Reshaping a nanobody against a bacterial riboflavin kinase

Target, riboflavin kinase from an Erysipelotrichia bacterium (possibly one domain of it): MEEKNNRLPIYETEGIVIHGRGNGKLLGMPTANLKIEDDMKLPKSGVYISRIYLDEQIFYGVTHIGRRPTIDDGKDISFETHILNFNKDIYGQKLKVQLFSKIRSIKRFAKLSSLFDQIKKDCAIAQEYWGIK

Starting binder, a nanobody of 122 residues: EVQLQASGGGLVQAGGSLRLSCAASGSIFDTYIMAWYRQSPGKERELVAKSLLDRTEYADSVKGRFTISNDAAKNTVDLQMNSLKPEDTAVYYCNALDPLGAYGGDGGYDVWGQGTQVTVSS

The target site includes helical stretches around Leu26 and Leu112, strands bearing His64, Arg68 and Glu80, and loops carrying Arg21 and Arg108. The nanobody meets it with its three binding loops, CDR1, CDR2 and CDR3. Numbering is sequential along each chain, not an antibody scheme.

However believable, every structure and binding effect here is computed, not measured. Each mutant is made from, and compared with, the best binder so far, called the working design.

Is predicted binding diminished in the L97F, G107D mutant?

Result: No, it is enhanced, and both CDR3 substitutions enter the working design. Phe97 rests against target Arg21, as leucine did. Gly107 hardly reached the target, whereas Asp107 forms a salt bridge with its Arg68, lies against Ser78 and hydrogen-bonds through the backbone to Glu80. The new charge pair is a plausible cause, though neither substitution is tested alone.

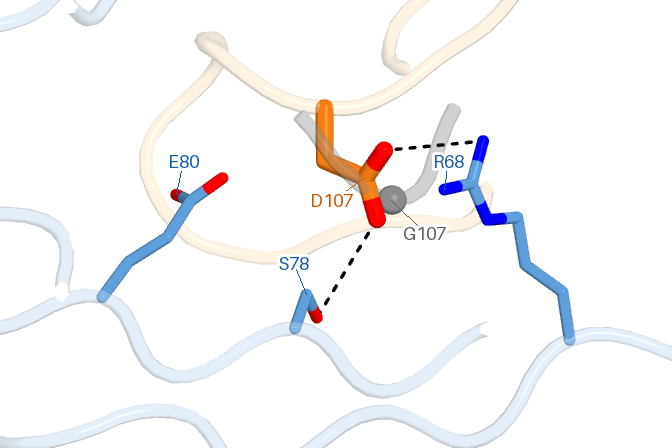
G107D beside target Arg68, Ser78 and Glu80, with the old side chain gray, the new one orange and target residues blue. Only one of the repeated predictions is pictured each time, with dashes for its possible hydrogen bonds; a bond that most other predictions lack is treated as absent in the text.

Briefly: T31N with G105S, and predicted binding?

Result: Impairs it greatly. Position 31 in CDR1 only grazes the target either way. In CDR3, Ser105 trades glycine's backbone hydrogen bond to target Asn23 for a bond to Glu80. Binder Asp30 also loses bonds to target Leu112 and Ser113, which may matter more. The pair is dropped.

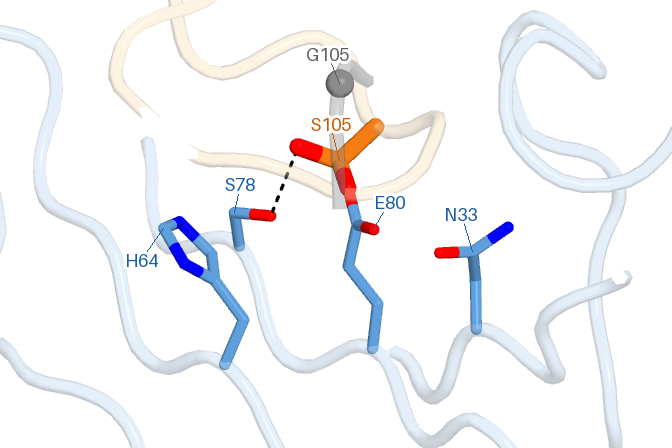
G105S with target Asn33, His64, Ser78 and Glu80.

Tell me plainly: is D106S with D110E predicted to help or harm binding?

Result: Harms, badly, and neither CDR3 substitution stays. Glu110 preserves the salt bridge to target Arg21. Asp106, however, bonded to the target backbone from Arg21 to Asn23, and to Thr31 and Asn33, while Ser106 makes only backbone bonds to Arg68 and Glu80. Losing that network is the likelier cost.

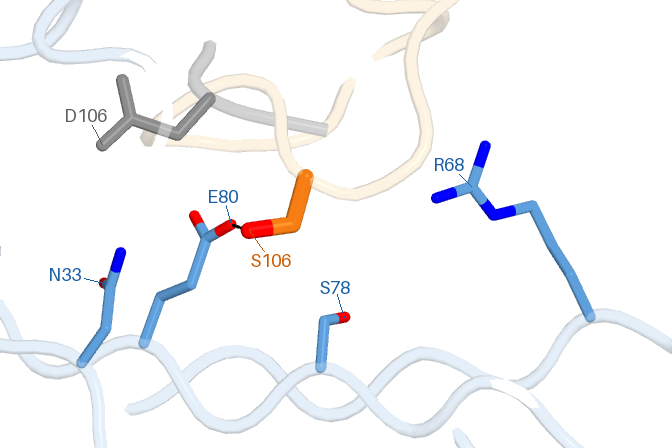
D106S with target Asn33, Arg68, Ser78 and Glu80.

Does Y103N diminish computed binding?

Result: No, it enhances it, and joins the working design. This CDR3 tyrosine lay against target Val47, Val62, His64, His82 and Ile119. Asparagine keeps the backbone bond to His64, adds hydrogen bonds to target Arg104 and the Lys107 backbone, and touches Ile106 and Phe109. A small polar group seems to suit this spot better than a bulky ring.

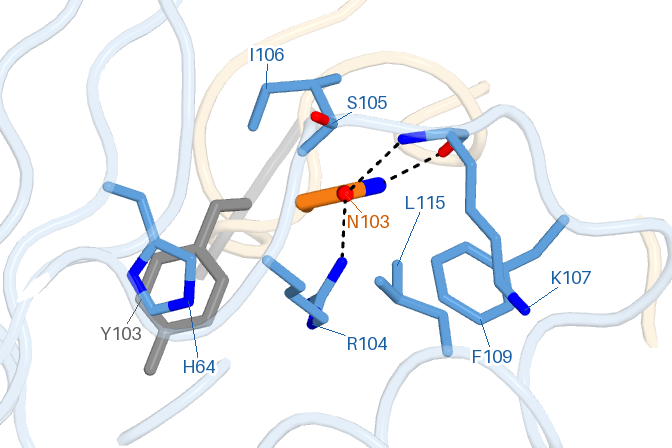
Y103N among target His64, Arg104, Ile106, Lys107 and Phe109.

Briefly: F97G with G104T, and modelled binding?

Result: Impairs it severely, so both are discarded. In CDR3, Phe97 covered target Arg21 and the Gly104 backbone bonded to His82. The mutant cannot be placed reliably, so any explanation is tentative: one substitution removes a packing surface, and the other may restrict a bend that glycine allows.

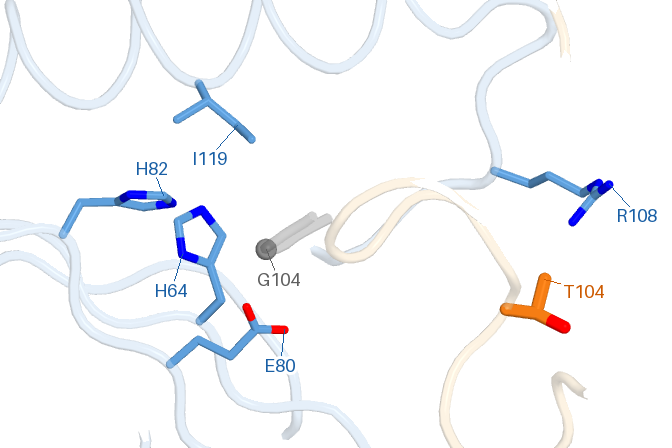
G104T laid onto the earlier pose, near target His64, Glu80 and His82.

Tell me plainly whether D30G with D110E is expected to help or harm binding.

Result: Harms, by a wide margin. Asp30 in CDR1 leaned on target Lys111 and hydrogen-bonded to Leu112 and Ser113, while glycine merely brushes Leu112. Glu110 again pairs with target Arg21, so suspicion falls mainly on position 30. Neither is kept.

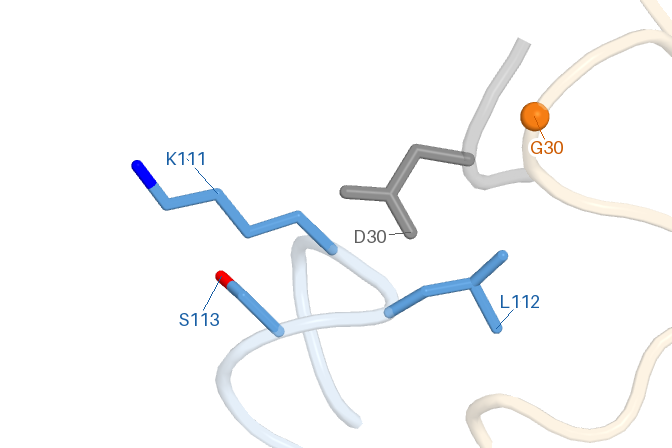
D30G beside target Lys111, Leu112 and Ser113.

Is modelled binding diminished by L100D with N103Y?

Result: Yes, diminished, and this CDR3 pair is left behind. Leu100 nestled among target Arg108, Phe109, Lys111, Leu112 and Leu115, with a backbone bond to Phe109. Aspartate exchanges most of that for salt bridges to Arg68 and Arg108. Tyr103 gives up asparagine's bonds and reaches target Val62, Ile119 and Asp122. New salt bridges do not guarantee a net gain.

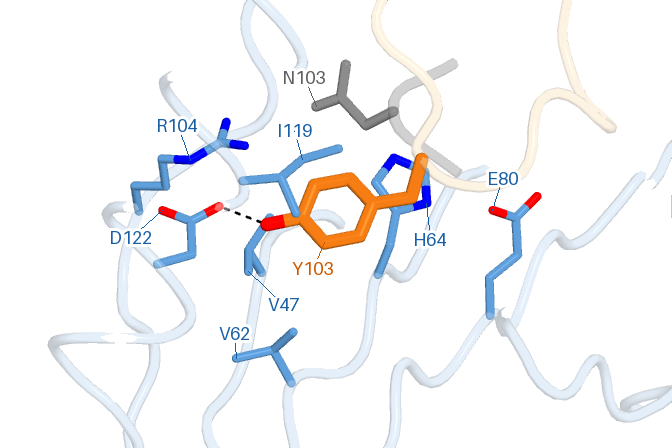
N103Y with target Val62, His64, Ile119 and Asp122.

Briefly: N103L with D107V, and computed binding?

Result: Impairs it. Leu103 touches only target Ile119, and Val107 stays against Arg68 and Ser78 but cannot form the salt bridge. Both substitutions strip polar partners from CDR3, so either could be responsible. Both are dropped.

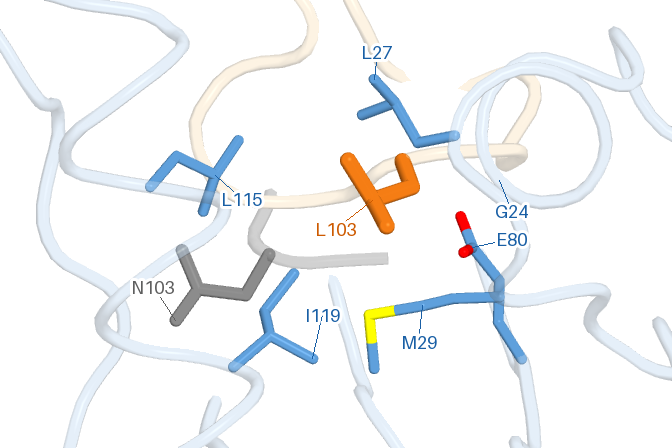
N103L near target Leu27, Leu115 and Ile119.

Tell me plainly whether D30N helps or harms predicted binding.

Result: Harms, so aspartate stays. Asparagine is nearly the same shape, yet it loses the bonds to target Leu112 and Ser113 and scarcely touches Leu112. These residues begin a helix, where exposed backbone NH groups welcome a negative charge, which probably explains the preference.

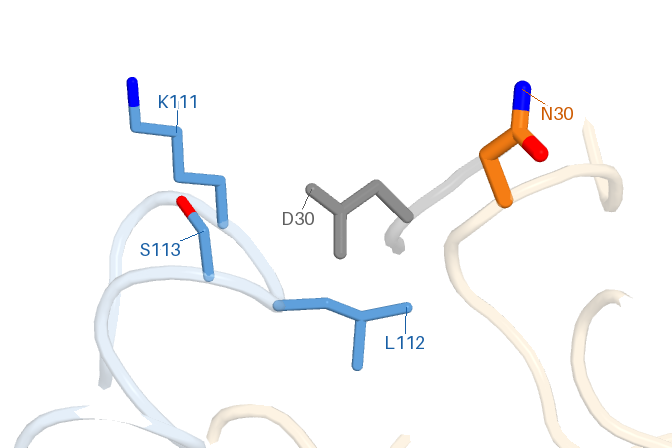
D30N beside target Lys111, Leu112 and Ser113.

Is predicted binding diminished in the D30Y, D98W mutant?

Result: Yes, sharply, and it is set aside. Tyr30 retains only the backbone-to-backbone bond with target Leu112. In CDR3, Trp98 lies against target Arg108 and Phe109 and bonds to the latter's backbone, but forfeits aspartate's salt bridge to Arg108. Aromatic bulk apparently fails to repay the lost charges.

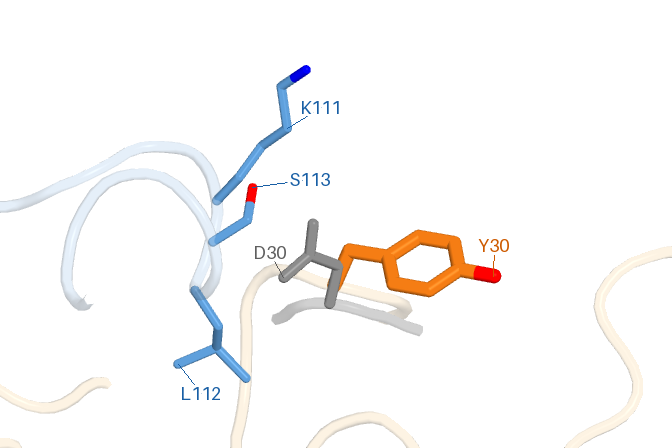
D30Y beside target Lys111, Leu112 and Ser113.

Briefly: E57I and predicted binding?

Result: Impairs it greatly, so Glu57 remains in CDR2. Both side chains rest on target Leu26, and that contact does not explain the drop. Elsewhere, binder Leu52 loses target Phe116 and binder Leu100 loses its backbone bond to Phe109, hinting at an indirect effect.

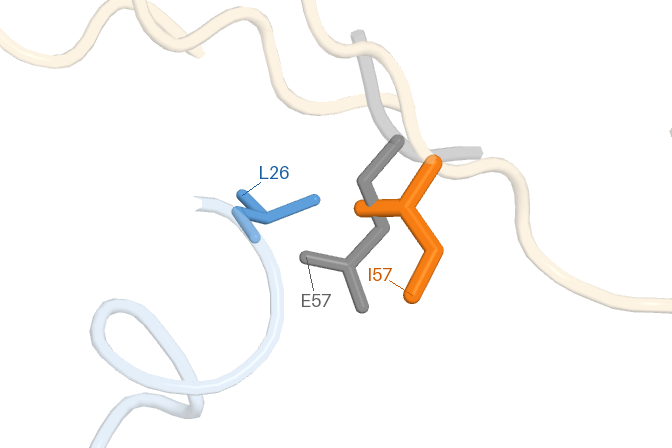
E57I beside target Leu26.

Plainly, does R55E with F97L help or harm modelled binding?

Result: Harms, heavily, and both are rejected. Arg55 in CDR2 lay across target Leu26 and Leu27 and bonded to the Leu26 backbone. Glutamate, shorter and unable to donate that bond, only touches Leu26. Leu97 still meets target Arg21, so the charge reversal looks the likelier cause.

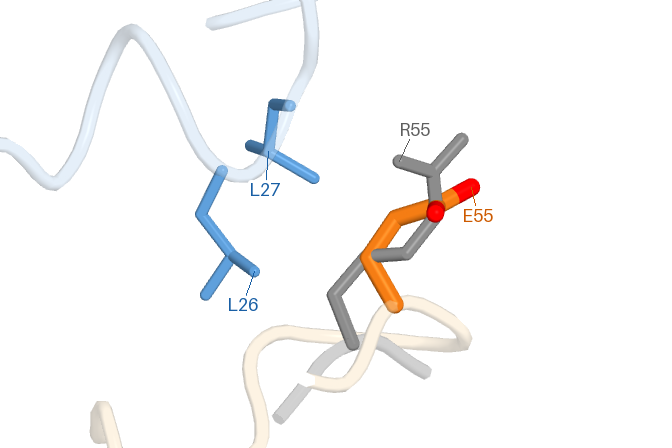
R55E beside target Leu26 and Leu27.

Do Y32H and D98N together diminish computed binding?

Result: Yes, greatly. Either ring at CDR1 position 32 only skims target Leu112. Neutral Asn98 loses the Arg108 salt bridge and finds no lasting replacement, while binder Asp30 sheds bonds to target Leu112 and Ser113. Both losses may contribute, and the pair goes no further.

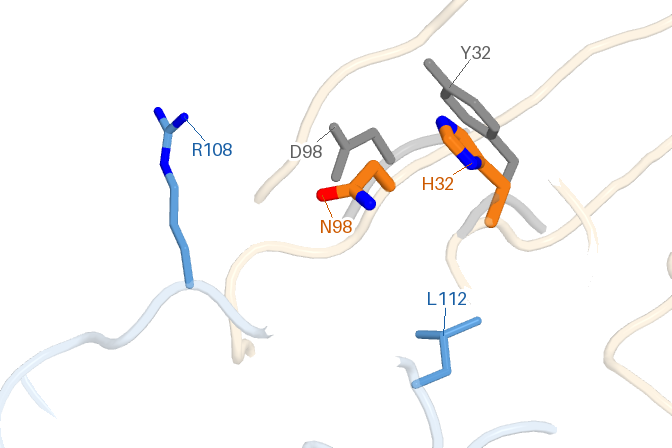
D98N and Y32H with target Arg108 and Leu112.

Briefly: L53F and modelled binding?

Result: Impairs it, so leucine stays. The larger CDR2 side chain keeps target Leu112 and Ser113 and adds Leu27 and Phe116. However, binder Leu100 parts from target Arg108, and binder Gly104 loses its bond to His82. The extra bulk may unsettle CDR3.

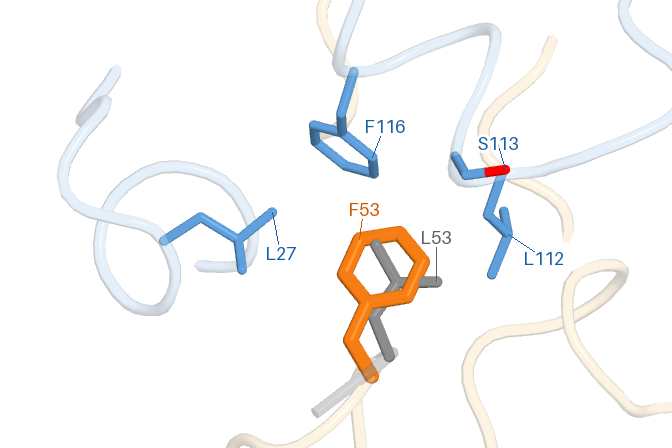
L53F among target Leu27, Leu112, Ser113 and Phe116.

Tell me plainly whether T31N with D106E is expected to help or harm binding.

Result: Harms, severely, and neither is retained. No trustworthy pose emerges, so new contacts cannot be read. Thr31 had little contact to lose, whereas Asp106 bonded to the target's Arg21 to Asn23 backbone. Glutamate may be too long for that fit, though Asn31 cannot be cleared.

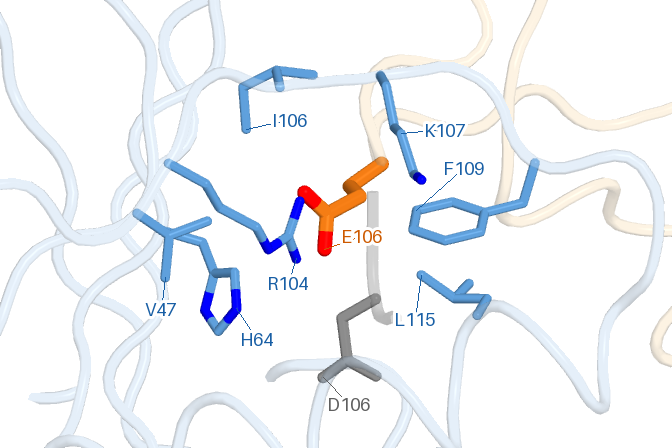
D106E laid onto the earlier pose, with target His64, Arg104, Ile106 and Phe109.

Is predicted binding diminished by A102G with G105I?

Result: No, it is enhanced, and both CDR3 substitutions enter the working design. Position 102 makes only glancing contact before and after. Ile105 keeps the backbone bond to target Asn23, adds one to Glu80, and fits against Asn23, Leu27 and Leu115. Filling this largely hydrophobic space probably helps, although the flexibility of Gly102 may share the credit.

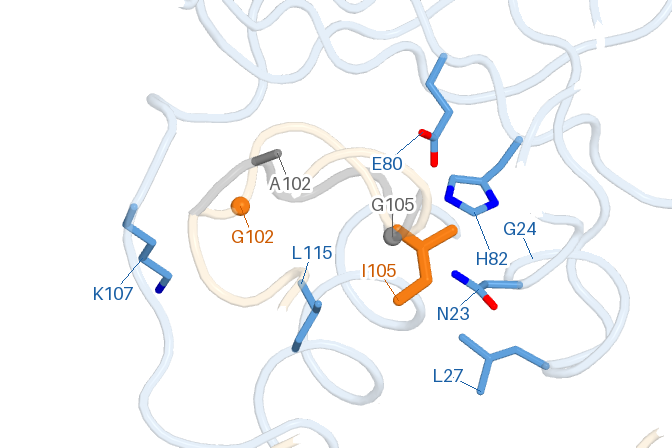
G105I and A102G with target Asn23, Leu27, Glu80, Lys107 and Leu115.

Briefly: Y32W with D106L, and computed binding?

Result: Impairs it greatly, and both are dropped. Trp32 loses even tyrosine's faint touch on target Leu112. Leu106 cannot reproduce aspartate's bonds to the Arg21 to Asn23 backbone, and lies against target Thr31, His64 and Glu80 instead. The binder shifts and its Asp30 loses contacts, consistent with the removal of an anchor.

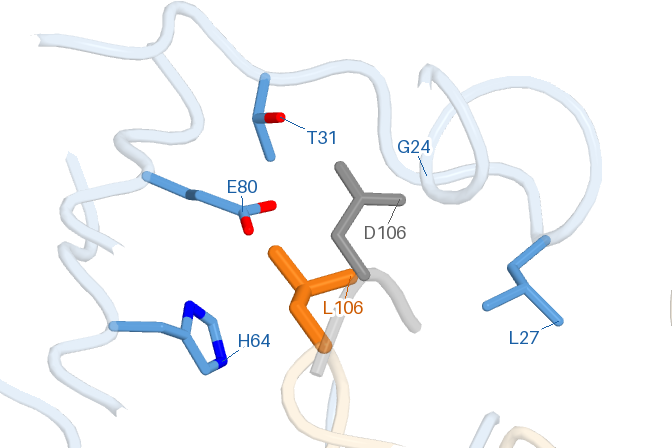
D106L with target Leu27, Thr31, His64 and Glu80.

Tell me plainly whether D30G alone helps or harms predicted binding.

Result: Harms, greatly, so Asp30 stays. Glycine keeps the backbone-to-backbone bond with target Leu112 but loses the Lys111 contact and the other bonds to Leu112 and Ser113. Little else changes, which points to the aspartate side chain itself.

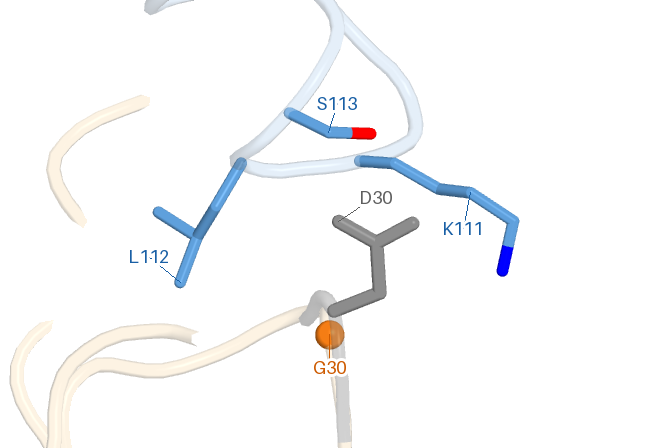
D30G with target Lys111, Leu112 and Ser113.

The best design overall carries L97F, A102G, Y103N, G105I and G107D, all in CDR3. It is predicted to bind far better than the starting nanobody, with a confidently modelled interface.

Its sequence: EVQLQASGGGLVQAGGSLRLSCAASGSIFDTYIMAWYRQSPGKERELVAKSLLDRTEYADSVKGRFTISNDAAKNTVDLQMNSLKPEDTAVYYCNAFDPLGGNGIDDGYDVWGQGTQVTVSS

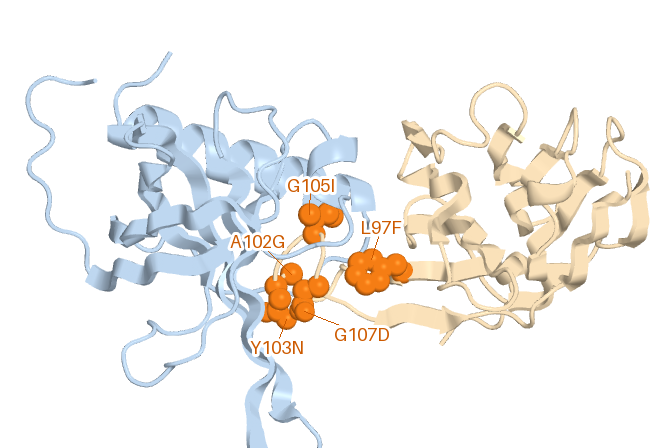
The final complex, with the target pale blue, the binder pale orange and side chains that differ from the start as orange spheres.

What does this target want from a binder?

The predictions favor well-placed aspartates. Binder Asp30 caps the target helix at Leu112 and Ser113, and Asp106 grips the Arg21 to Asn23 backbone despite the like charge of nearby Glu80. Binder Asp98, Asp107 and Asp110 pair with target Arg108, Arg68 and Arg21 respectively. The evidence is most direct for position 30, since the others change only in pairs.

They also favor medium-sized hydrophobic side chains at binder positions 53, 100 and 105, facing the patch formed by target Leu27, Phe109, Leu112, Leu115 and Phe116. Binder Phe97 covers target Arg21, while Arg55 and Glu57 lie against Leu26. Position 103 prefers a small polar asparagine to tyrosine, although in the final model it has moved to target Gly66 and Ser78.

The models argue against neutralizing or lengthening the aspartates, enlarging Leu53, reversing the charge at 55, or making 57 hydrophobic simply because it faces a leucine. A substitution that gains contacts locally can still come out behind when others loosen across the interface.